The starting design was an 80-residue helical minibinder against FliN, a flagellar motor switch protein from Hyphomicrobiales. All structures and binding outcomes here were computed, and none was measured in an experiment.

Target sequence: MSFDEAVSPADPAPHLGALMDIPLSVQVVLGGTTMPVANLMKLGRGAVIPLDHRVGQPVDIVVNGRVIARGDMTVIEGESERLGVSLTEIVGQAAKL

Starting design: SRLIERIRELIRKIRNGEISQEEAMYDVADIVLEAQEEGNTQAMEDLLVLFIQLYHFPNRPMSEVEEMLEEILEEAEAAQ

Computed backbone of the complex, before any changes:
């Protein structure tokens, strides 16, 4: 930094470009359940855990433990089929899971 | 740390009615970049989520913005 920049006008507004390039880890949550520890200890291969979401109910899009959006599971066409989520809602209050 | 101080100052501005939500959104963006520079990934991601929420919902009550920042501050202080 040169001495000449010390007399420049006020600092410019923040550059959003750098922020837009930051990678975020995005998770999809299909649902959850609550059970006693005893029940959890009884689970074995083949057990079915019922979730609090129904078939067709939108799944949650989660960043850093907060729901930011919801959407429908889908399959993305490509060399190998991949799961995706088609967003249906952007969540106004990012509640912690 | 400088990150913690900046979050506290933003909360103070909101509490005192000194800034609008749009102004707070830009301050949050600046603090995201500071968290990134300090290597505080958790705070950076929390602040980014807040930025996204402010961007999509620009008419949010400022008391809610303050509350969201207080949660982020508590987590950032606990991580020190």
């Amino acid at each position: 930094m040169s001495f000449d920049e010390a007399v420049s006008p006020a600092d410019p507004a923040p550059h959003l470009g750098a922020l837009m390039d930051i990678p975020l880890s995005v998770q999809v949550v299909l649902g959850g359940t609550t059970m006693p520890v005893a029940n959890l200890m009884k689970l074995g291969r083949g057990a079915v855990i019922p979730l609090d979401h129904r078939v067709g109910q939108p799944v949650d899009i989660v960043v850093n433990g907060r729901v930011i959006a919801r959407g429908d599971m889908t399959v993305i066409e490509g060399e190998s089929e991949r799961l995706g989520v088609s967003l249906t809602e952007i969540v106004g209050q990012a509640a912690k899971l | 740390s400088r990150l913690i101080e900046r979050i506290r100052e933003l909360i103070r501005k909101i509490r005192n009615g000194e800034i609008s939500q749009e102004e707070a959104m830009y301050d949050v963006a600046d603090i995201v970049l500071e968290a990134q520079e300090e290597g505080n990934t958790q705070a950076m991601e929390d602040l980014l989520v807040l930025f996204i929420q402010l961007y999509h919902f620009p008419n949010r009550p400022m008391s809610e913005v303050e509350e969201m920042l207080e949660e982020i501050l508590e987590e950032a202080e606990a991580a020190q």

The binder rested mainly on its second and third helices. Its Val32, Leu33, Leu48 and Phe51 covered a hydrophobic stretch of the target from Leu16 to Leu24. Binder Val49 met target Val63, while binder Gln42 and Asp46 hydrogen-bonded to target Asn64. The end of helix 3 and the following loop lay along target Ile90 to Gly92, and two glutamates on helix 4 paired with target Arg66 and Lys96.

## Variant 1

When the binder took aspartate in place of Glu45 and tyrosine in place of both Leu48 and Phe57, predicted binding went down. On helix 3, the shorter Asp45 lost target Leu24. Both tyrosines kept the old contacts and added hydrogen bonds to the target backbone, Tyr48 at Leu19 and Tyr57 at Ile90. These contacts did not readily explain the decline, though a large polar ring may have suited the greasy site at 48 poorly. The starting design remained the reference, the best design so far and the basis for the next variant.

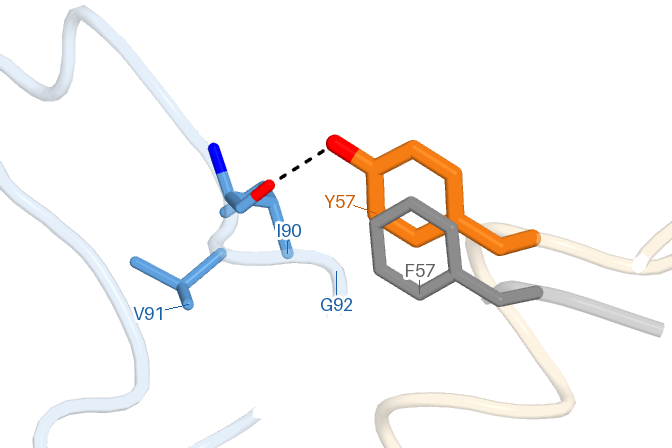
Tyrosine in place of Phe57 near target Ile90, Val91 and Gly92, with the old side chain gray, the new one orange and target residues blue. Throughout, dashed lines are the polar contacts of just the one model drawn; the text counts only contacts that most of the models share.

## Variant 2

The variant with methionine in place of Leu33 and asparagine in place of Glu71 was predicted to bind about as tightly as the reference. On helix 2, the similarly hydrophobic Met33 still lay against target Ala18 and Leu19. Neutral Asn71 gave up helix 4's salt bridge to target Arg66, suggesting that this pairing was dispensable. Neither mutation was kept.

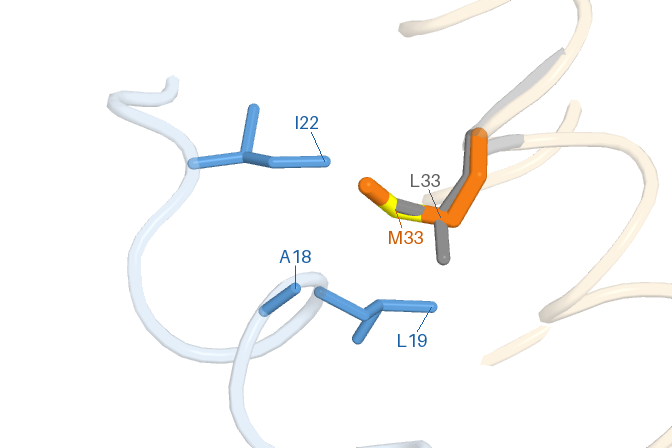
Methionine in place of Leu33 near target Ala18, Leu19 and Ile22, with the old binder laid onto the new pose.

## Variant 3

Next came glutamate in place of Asp30 and threonine in place of Val32, both on helix 2. Predicted affinity was maintained. Neither acid at 30 held a steady contact with the target, and threonine, which has nearly the shape of valine, still rested on target Leu19. The reference stood.

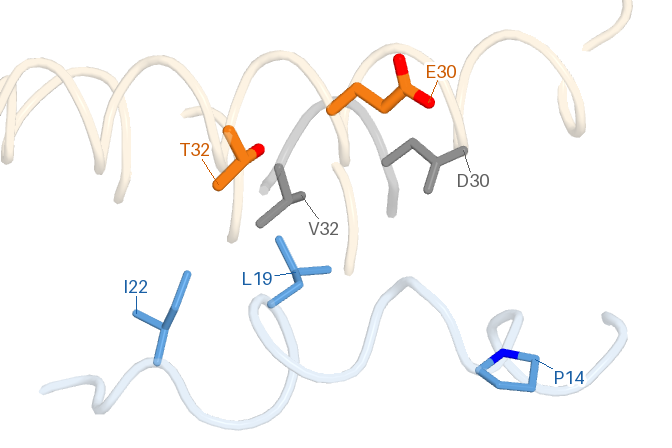
Threonine in place of Val32 and glutamate in place of Asp30, with target Pro14, Leu19 and Ile22.

## Variant 4

For valine in place of binder Ile19 and phenylalanine in place of Met68, the computed effect on binding was favorable. Position 19, in a loop, had no lasting target contact before or after. On helix 4, Phe68 reached target Arg66, which methionine had not. An aromatic face can lie against arginine's flat, charged end, making this the likelier source of the gain, although neither mutation was tested alone. Both entered the new reference.

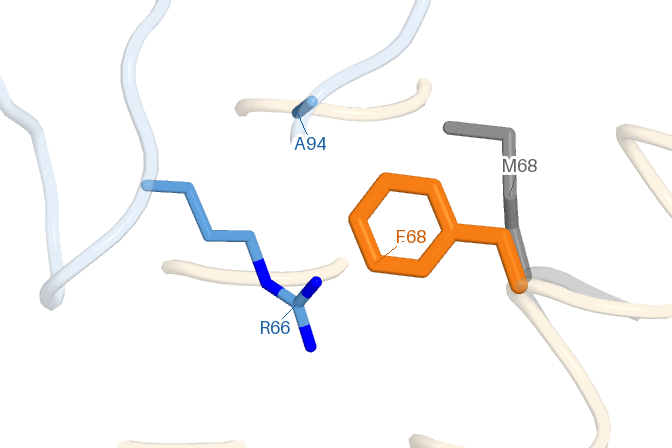
Phenylalanine in place of Met68, with target Arg66 and Ala94.

## Variant 5

Serine in place of Leu33, glutamate in place of Val49 and methionine in place of Phe68 greatly weakened predicted binding. The binder could no longer be placed reliably, so only the old contacts offered clues. Leu33 had covered target Ala18 and Leu19, Val49 had sat against target Val63 and Ile68, and Phe68 had met target Arg66. Burying a charge at 49 was plausibly costly, but all three patches had changed at once. The variant was dropped.

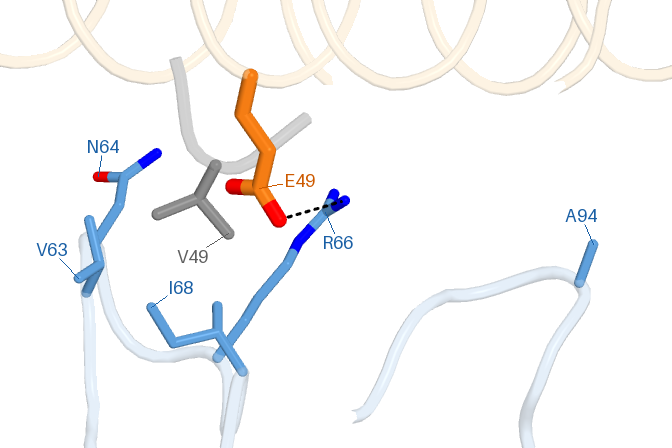
Glutamate in place of Val49, with target Val63, Asn64, Arg66 and Ile68.

## Variant 6

With lysine in place of Gln36 and aspartate in place of binder Glu64, the prediction was no real difference. Lys36 on helix 2 leaned on target Ile22 as glutamine had, presumably through the carbon stem both possess. On helix 4, either acid at 64 only grazed target Gln93. The reference was unchanged.

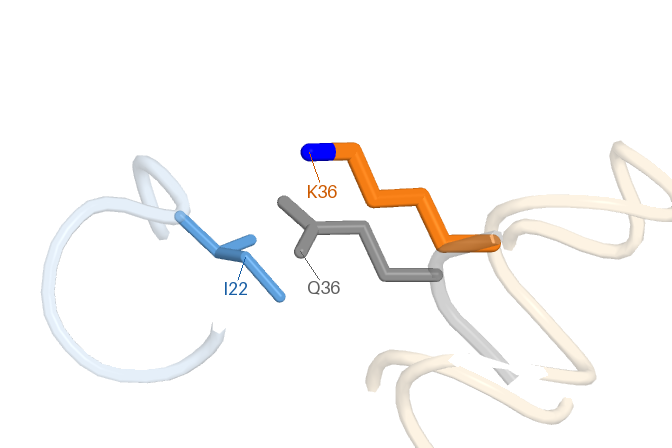
Lysine in place of Gln36 beside target Ile22.

## Variant 7

When helix 2 took methionine in place of Tyr26, glutamine in place of Asp30 and tryptophan in place of Gln36, modelled binding stayed about level. Each position kept its partner: Met26 lay on target Leu16, Gln30 brushed target His15, and Trp36 met target Ile22. Even the large indole found no additional partner, and elsewhere binder Phe51 lost target Leu16. None of the mutations was retained.

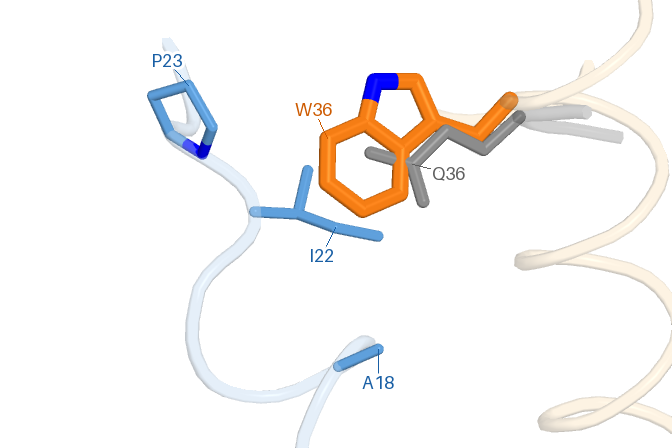
Tryptophan in place of Gln36, with target Ala18, Ile22 and Pro23.

## Variant 8

The variant with leucine in place of Tyr26, serine in place of Asp46 and lysine in place of Glu75 was expected to bind less tightly than the reference. Ser46 on helix 3 preserved the hydrogen bond to target Asn64 but lost the packing and salt bridge with target Arg66. Lys75 on helix 4 put a positive charge near target Lys96, and Leu26 slipped off target Leu16. A poorer match to the target's basic residues was a likely cause, and the variant was set aside.

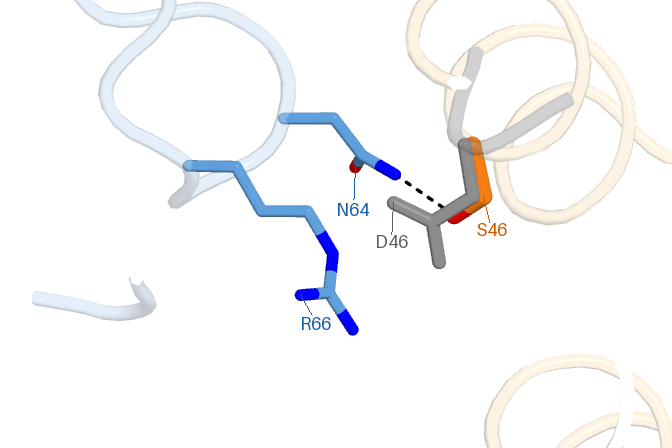
Serine in place of Asp46, with target Asn64 and Arg66.

## Variant 9

This variant carried phenylalanine in place of Gln42, leucine in place of Val49 and tyrosine in place of Phe57. Predicted affinity worsened sharply. On helix 3, Phe42 still touched target Asn64, but the hydrogen bonding there was gone, and Leu49 traded target Ile68 for target Arg66. Tyr57 only skimmed the target's Ile90 loop, and binder His56 lost hold there too. Lost polar bonds and a changed shape at 49 may together have unseated the helix. The reference stood.

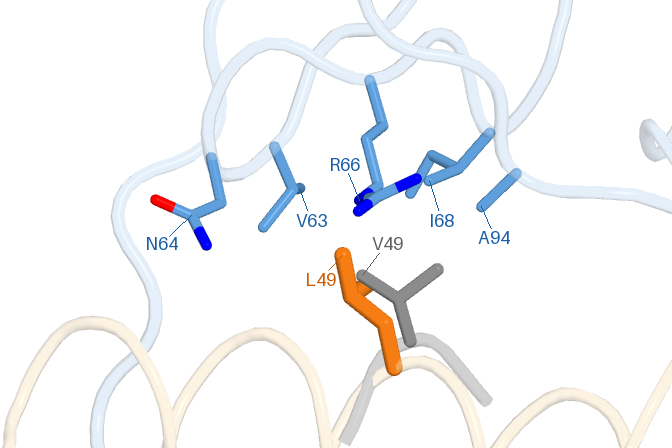
Leucine in place of Val49, with target Val63, Asn64, Arg66 and Ile68.

## Variant 10

For arginine in place of both Asp46 and Glu71, the computed effect on binding was strongly unfavorable. Both acids had formed salt bridges with target Arg66, which now faced positive charges from helices 3 and 4. New contacts with target Leu97 did not make up the loss. Since a neutral residue at 71 had been tolerated, repulsion and the missing acid at 46 were the likelier causes. Neither arginine was kept.

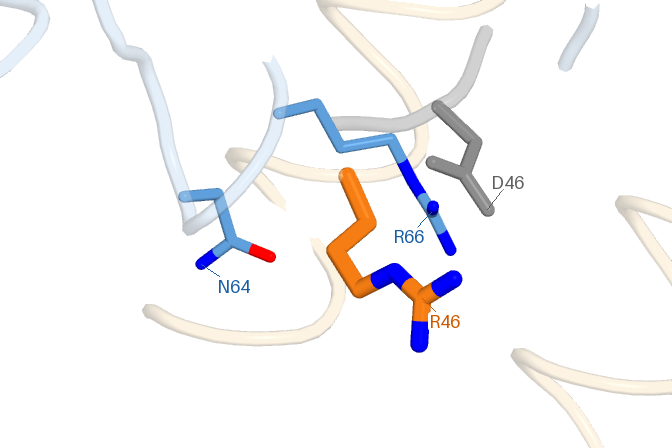
Arginine in place of Asp46, with target Asn64 and Arg66.

## Variant 11

Threonine in place of Leu48 and tyrosine in place of Gln53, both on helix 3, greatly weakened modelled binding. The smaller, more polar Thr48 touched target Leu24 but left target Leu19 and Ile22, while Tyr53 lay on target Gln93 instead of Gly92. Poorer cover of the hydrophobic patch could explain the drop, though the bulky ring at 53 may have contributed. The variant was discarded.

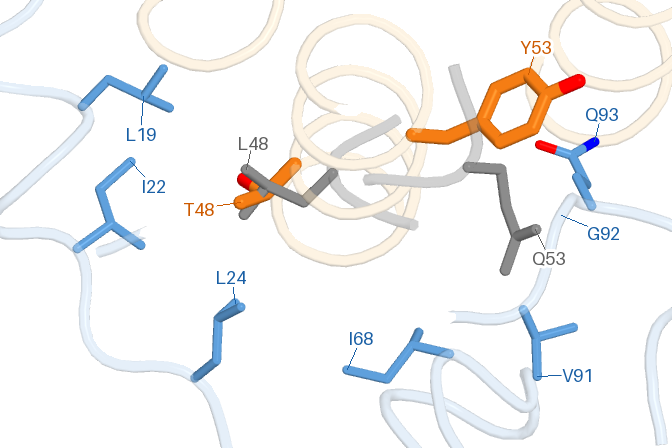
Tyrosine in place of Gln53 and threonine in place of Leu48, with target Leu19, Ile22, Leu24, Gly92 and Gln93.

## Variant 12

With phenylalanine in place of Gln36, methionine in place of Ile52 and alanine in place of Phe68, the prediction was worse. Phe36 stayed on target Ile22, and Met52 on helix 3 gained target Ile68, but the small Ala68 no longer reached target Arg66. Position 36 had already accepted an aromatic residue, so suspicion fell mainly on the missing ring at 68, without clearing Met52. The reference remained.

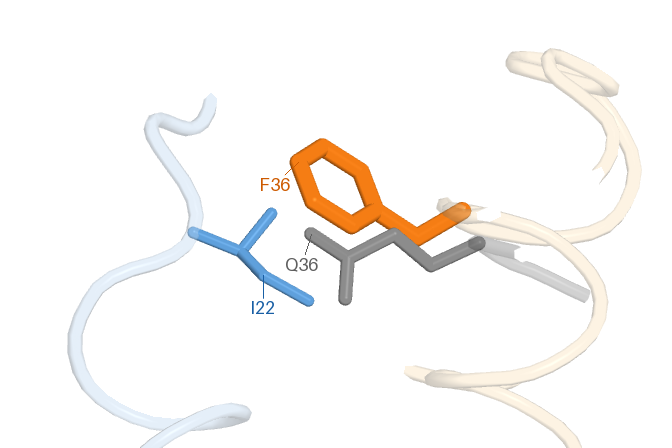
Phenylalanine in place of Gln36 beside target Ile22.

## Variant 13

When the binder took isoleucine in place of both Leu48 and Val49, with tyrosine in place of Phe57, predicted binding went up. Ile48 kept target Ile22 and exchanged target Leu19 for Leu24. Ile49 held target Val63 and Ile68 while adding target Arg66. Isoleucine extends valine by a carbon but retains its branch near the backbone, which may be why it kept a contact that leucine had lost.

In the loop, Tyr57 hydrogen-bonded to the backbone of target Ile90, although its presence in two poorer variants left its own value uncertain. All three mutations passed into the reference.

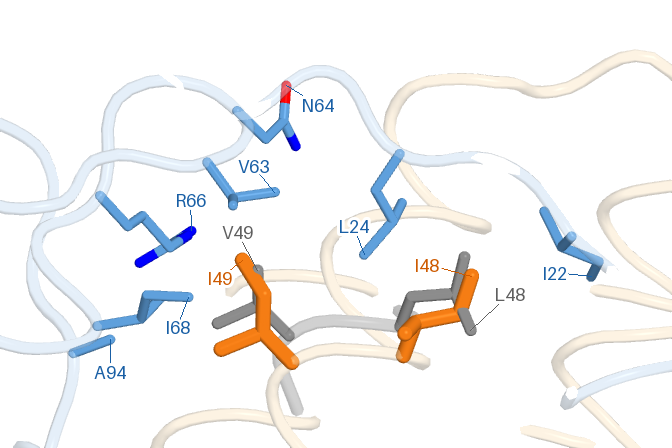
Isoleucine in place of Val49 and Leu48, with target Ile22, Leu24, Val63, Arg66 and Ile68.

## Variant 14

The variant with asparagine in place of Gln42 and leucine in place of Arg60 was predicted to bind about as well as the reference. Asn42, a shorter amide, preserved the hydrogen bonding to target Asn64. Leu60 in the loop lost the bond to the backbone of target Gly92, but binder Gln53 formed one there, perhaps compensating. Neither mutation was carried forward.

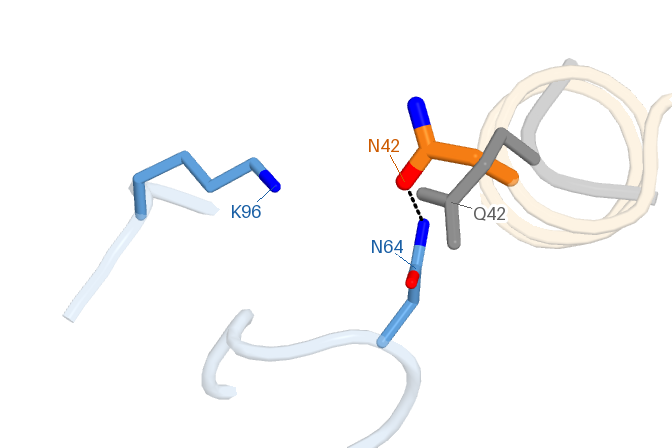
Asparagine in place of Gln42, with target Asn64 and Lys96.

## Variant 15

Next came phenylalanine in place of Val32, tyrosine in place of Ile48 and valine in place of Phe51. Predicted affinity fell steeply, and no trustworthy bound arrangement emerged. In the reference, Val32 had touched target Leu19, Ile48 had met target Ile22 and Leu24, and Phe51 had spanned target Leu16, Leu19 and Met20. Enlarging two side chains while shrinking the third probably spoiled the fit to this surface. The variant was dropped.

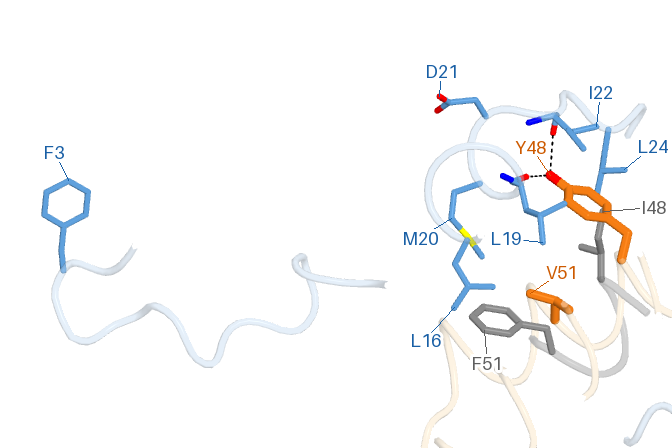
Tyrosine in place of Ile48 and valine in place of Phe51, with target Leu16, Leu19, Met20, Ile22 and Leu24.

## Variant 16

For aspartate in place of Glu45, phenylalanine in place of Tyr55 and glycine in place of Arg60, the computed effect on binding was negligible. This time Asp45 retained both target Leu24 and Asn64, and neither ring at 55 on helix 3 engaged the target steadily. Gly60 lost the hydrogen bond to target Gly92, suggesting that it contributed little. The reference stood.

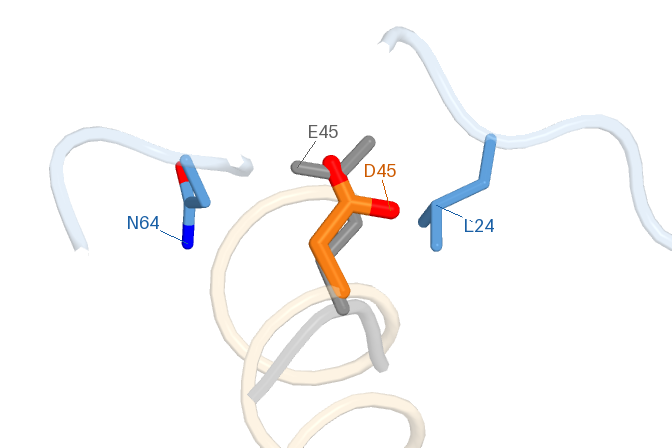
Aspartate in place of Glu45, with target Leu24 and Asn64.

## Variant 17

Leucine in place of Glu45 and threonine in place of binder Glu64 left predicted binding much as it was. Leu45 stayed against target Asn64 but lost target Leu24, and binder Gln42 lost its backbone hydrogen bond to target Asn64. Thr64 rested on target Gln93 as glutamate had. Neither acid had formed a salt bridge with the target, which may explain why their charges seemed expendable. Neither mutation was kept.

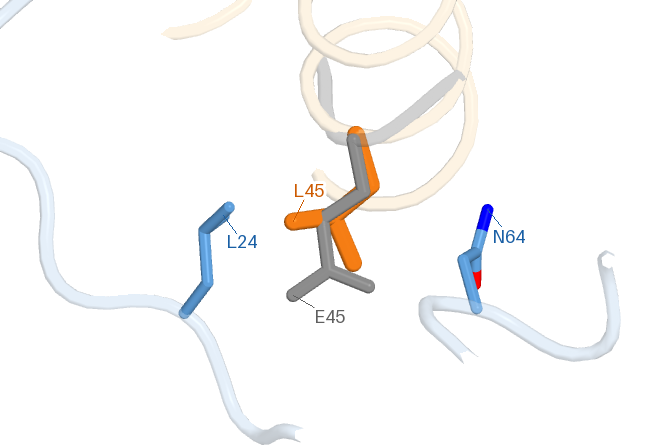
Leucine in place of Glu45, with target Leu24 and Asn64.

## Variant 18

With serine in place of Tyr26 and phenylalanine in place of Ile52, the prediction was better. Ser26 on helix 2 gave up target Leu16 and only brushed target His15. On helix 3, where Ile52 had made no steady contact, the longer Phe52 reached both target Ile68 and Ile90. Bridging these hydrophobic residues was the more plausible source of the gain, though the mutations were never separated. Both were kept.

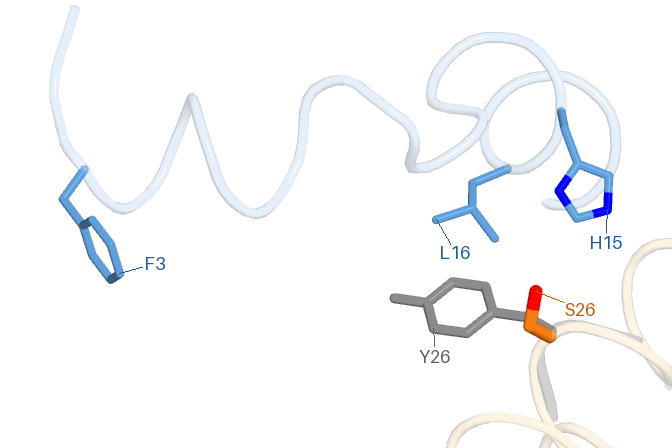
Serine in place of Tyr26, with target Phe3, His15 and Leu16.

## The final design and its lessons

Variant 18 was the best overall and was predicted to bind far better than the start. It carried the new residues Val19, Ser26, Ile48, Ile49, Phe52, Tyr57 and Phe68.

Final design: SRLIERIRELIRKIRNGEVSQEEAMSDVADIVLEAQEEGNTQAMEDLIILFFQLYHYPNRPMSEVEEFLEEILEEAEAAQ

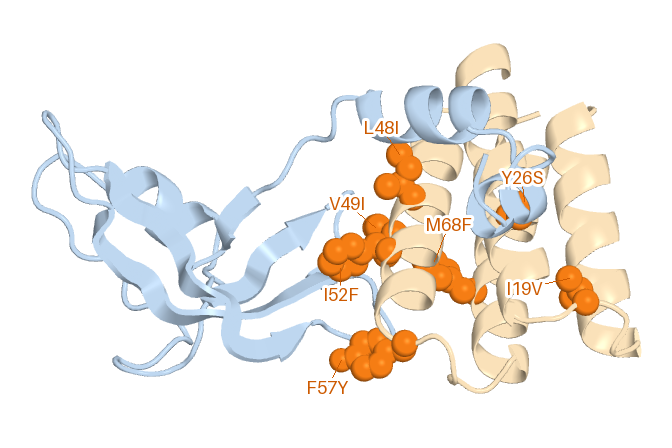
The whole final complex, with the target pale blue, the binder pale orange and side chains that differ from the start as orange spheres.

Because mutations always came in groups, the preferences of single positions remained inferences. The predictions favored a closely fitted hydrophobic face on helix 3: isoleucine at 48 against target Ile22 and Leu24, isoleucine at 49 against target Val63 and Ile68, phenylalanine at 51 over target Leu16, Leu19 and Met20, and phenylalanine at 52 reaching target Ile68 and Ile90. Nonpolar residues at 33 and an aromatic ring at 57 flanked this face. Around target Asn64 and Arg66, the predictions favored an amide at 42, an acid at 46 and an aromatic ring at 68. Binder positions 26, 30, 36, 45, 60 and 64 were more forgiving.

They disfavored variants that brought positive charge near target Arg66 or Lys96, put tyrosine or threonine at 48, put glutamate or leucine at 49, or removed the rings at 51 and 68. Added contacts alone were not enough, and the best predicted binders extended their packing while preserving the polar bonds to target Asn64 and Arg66.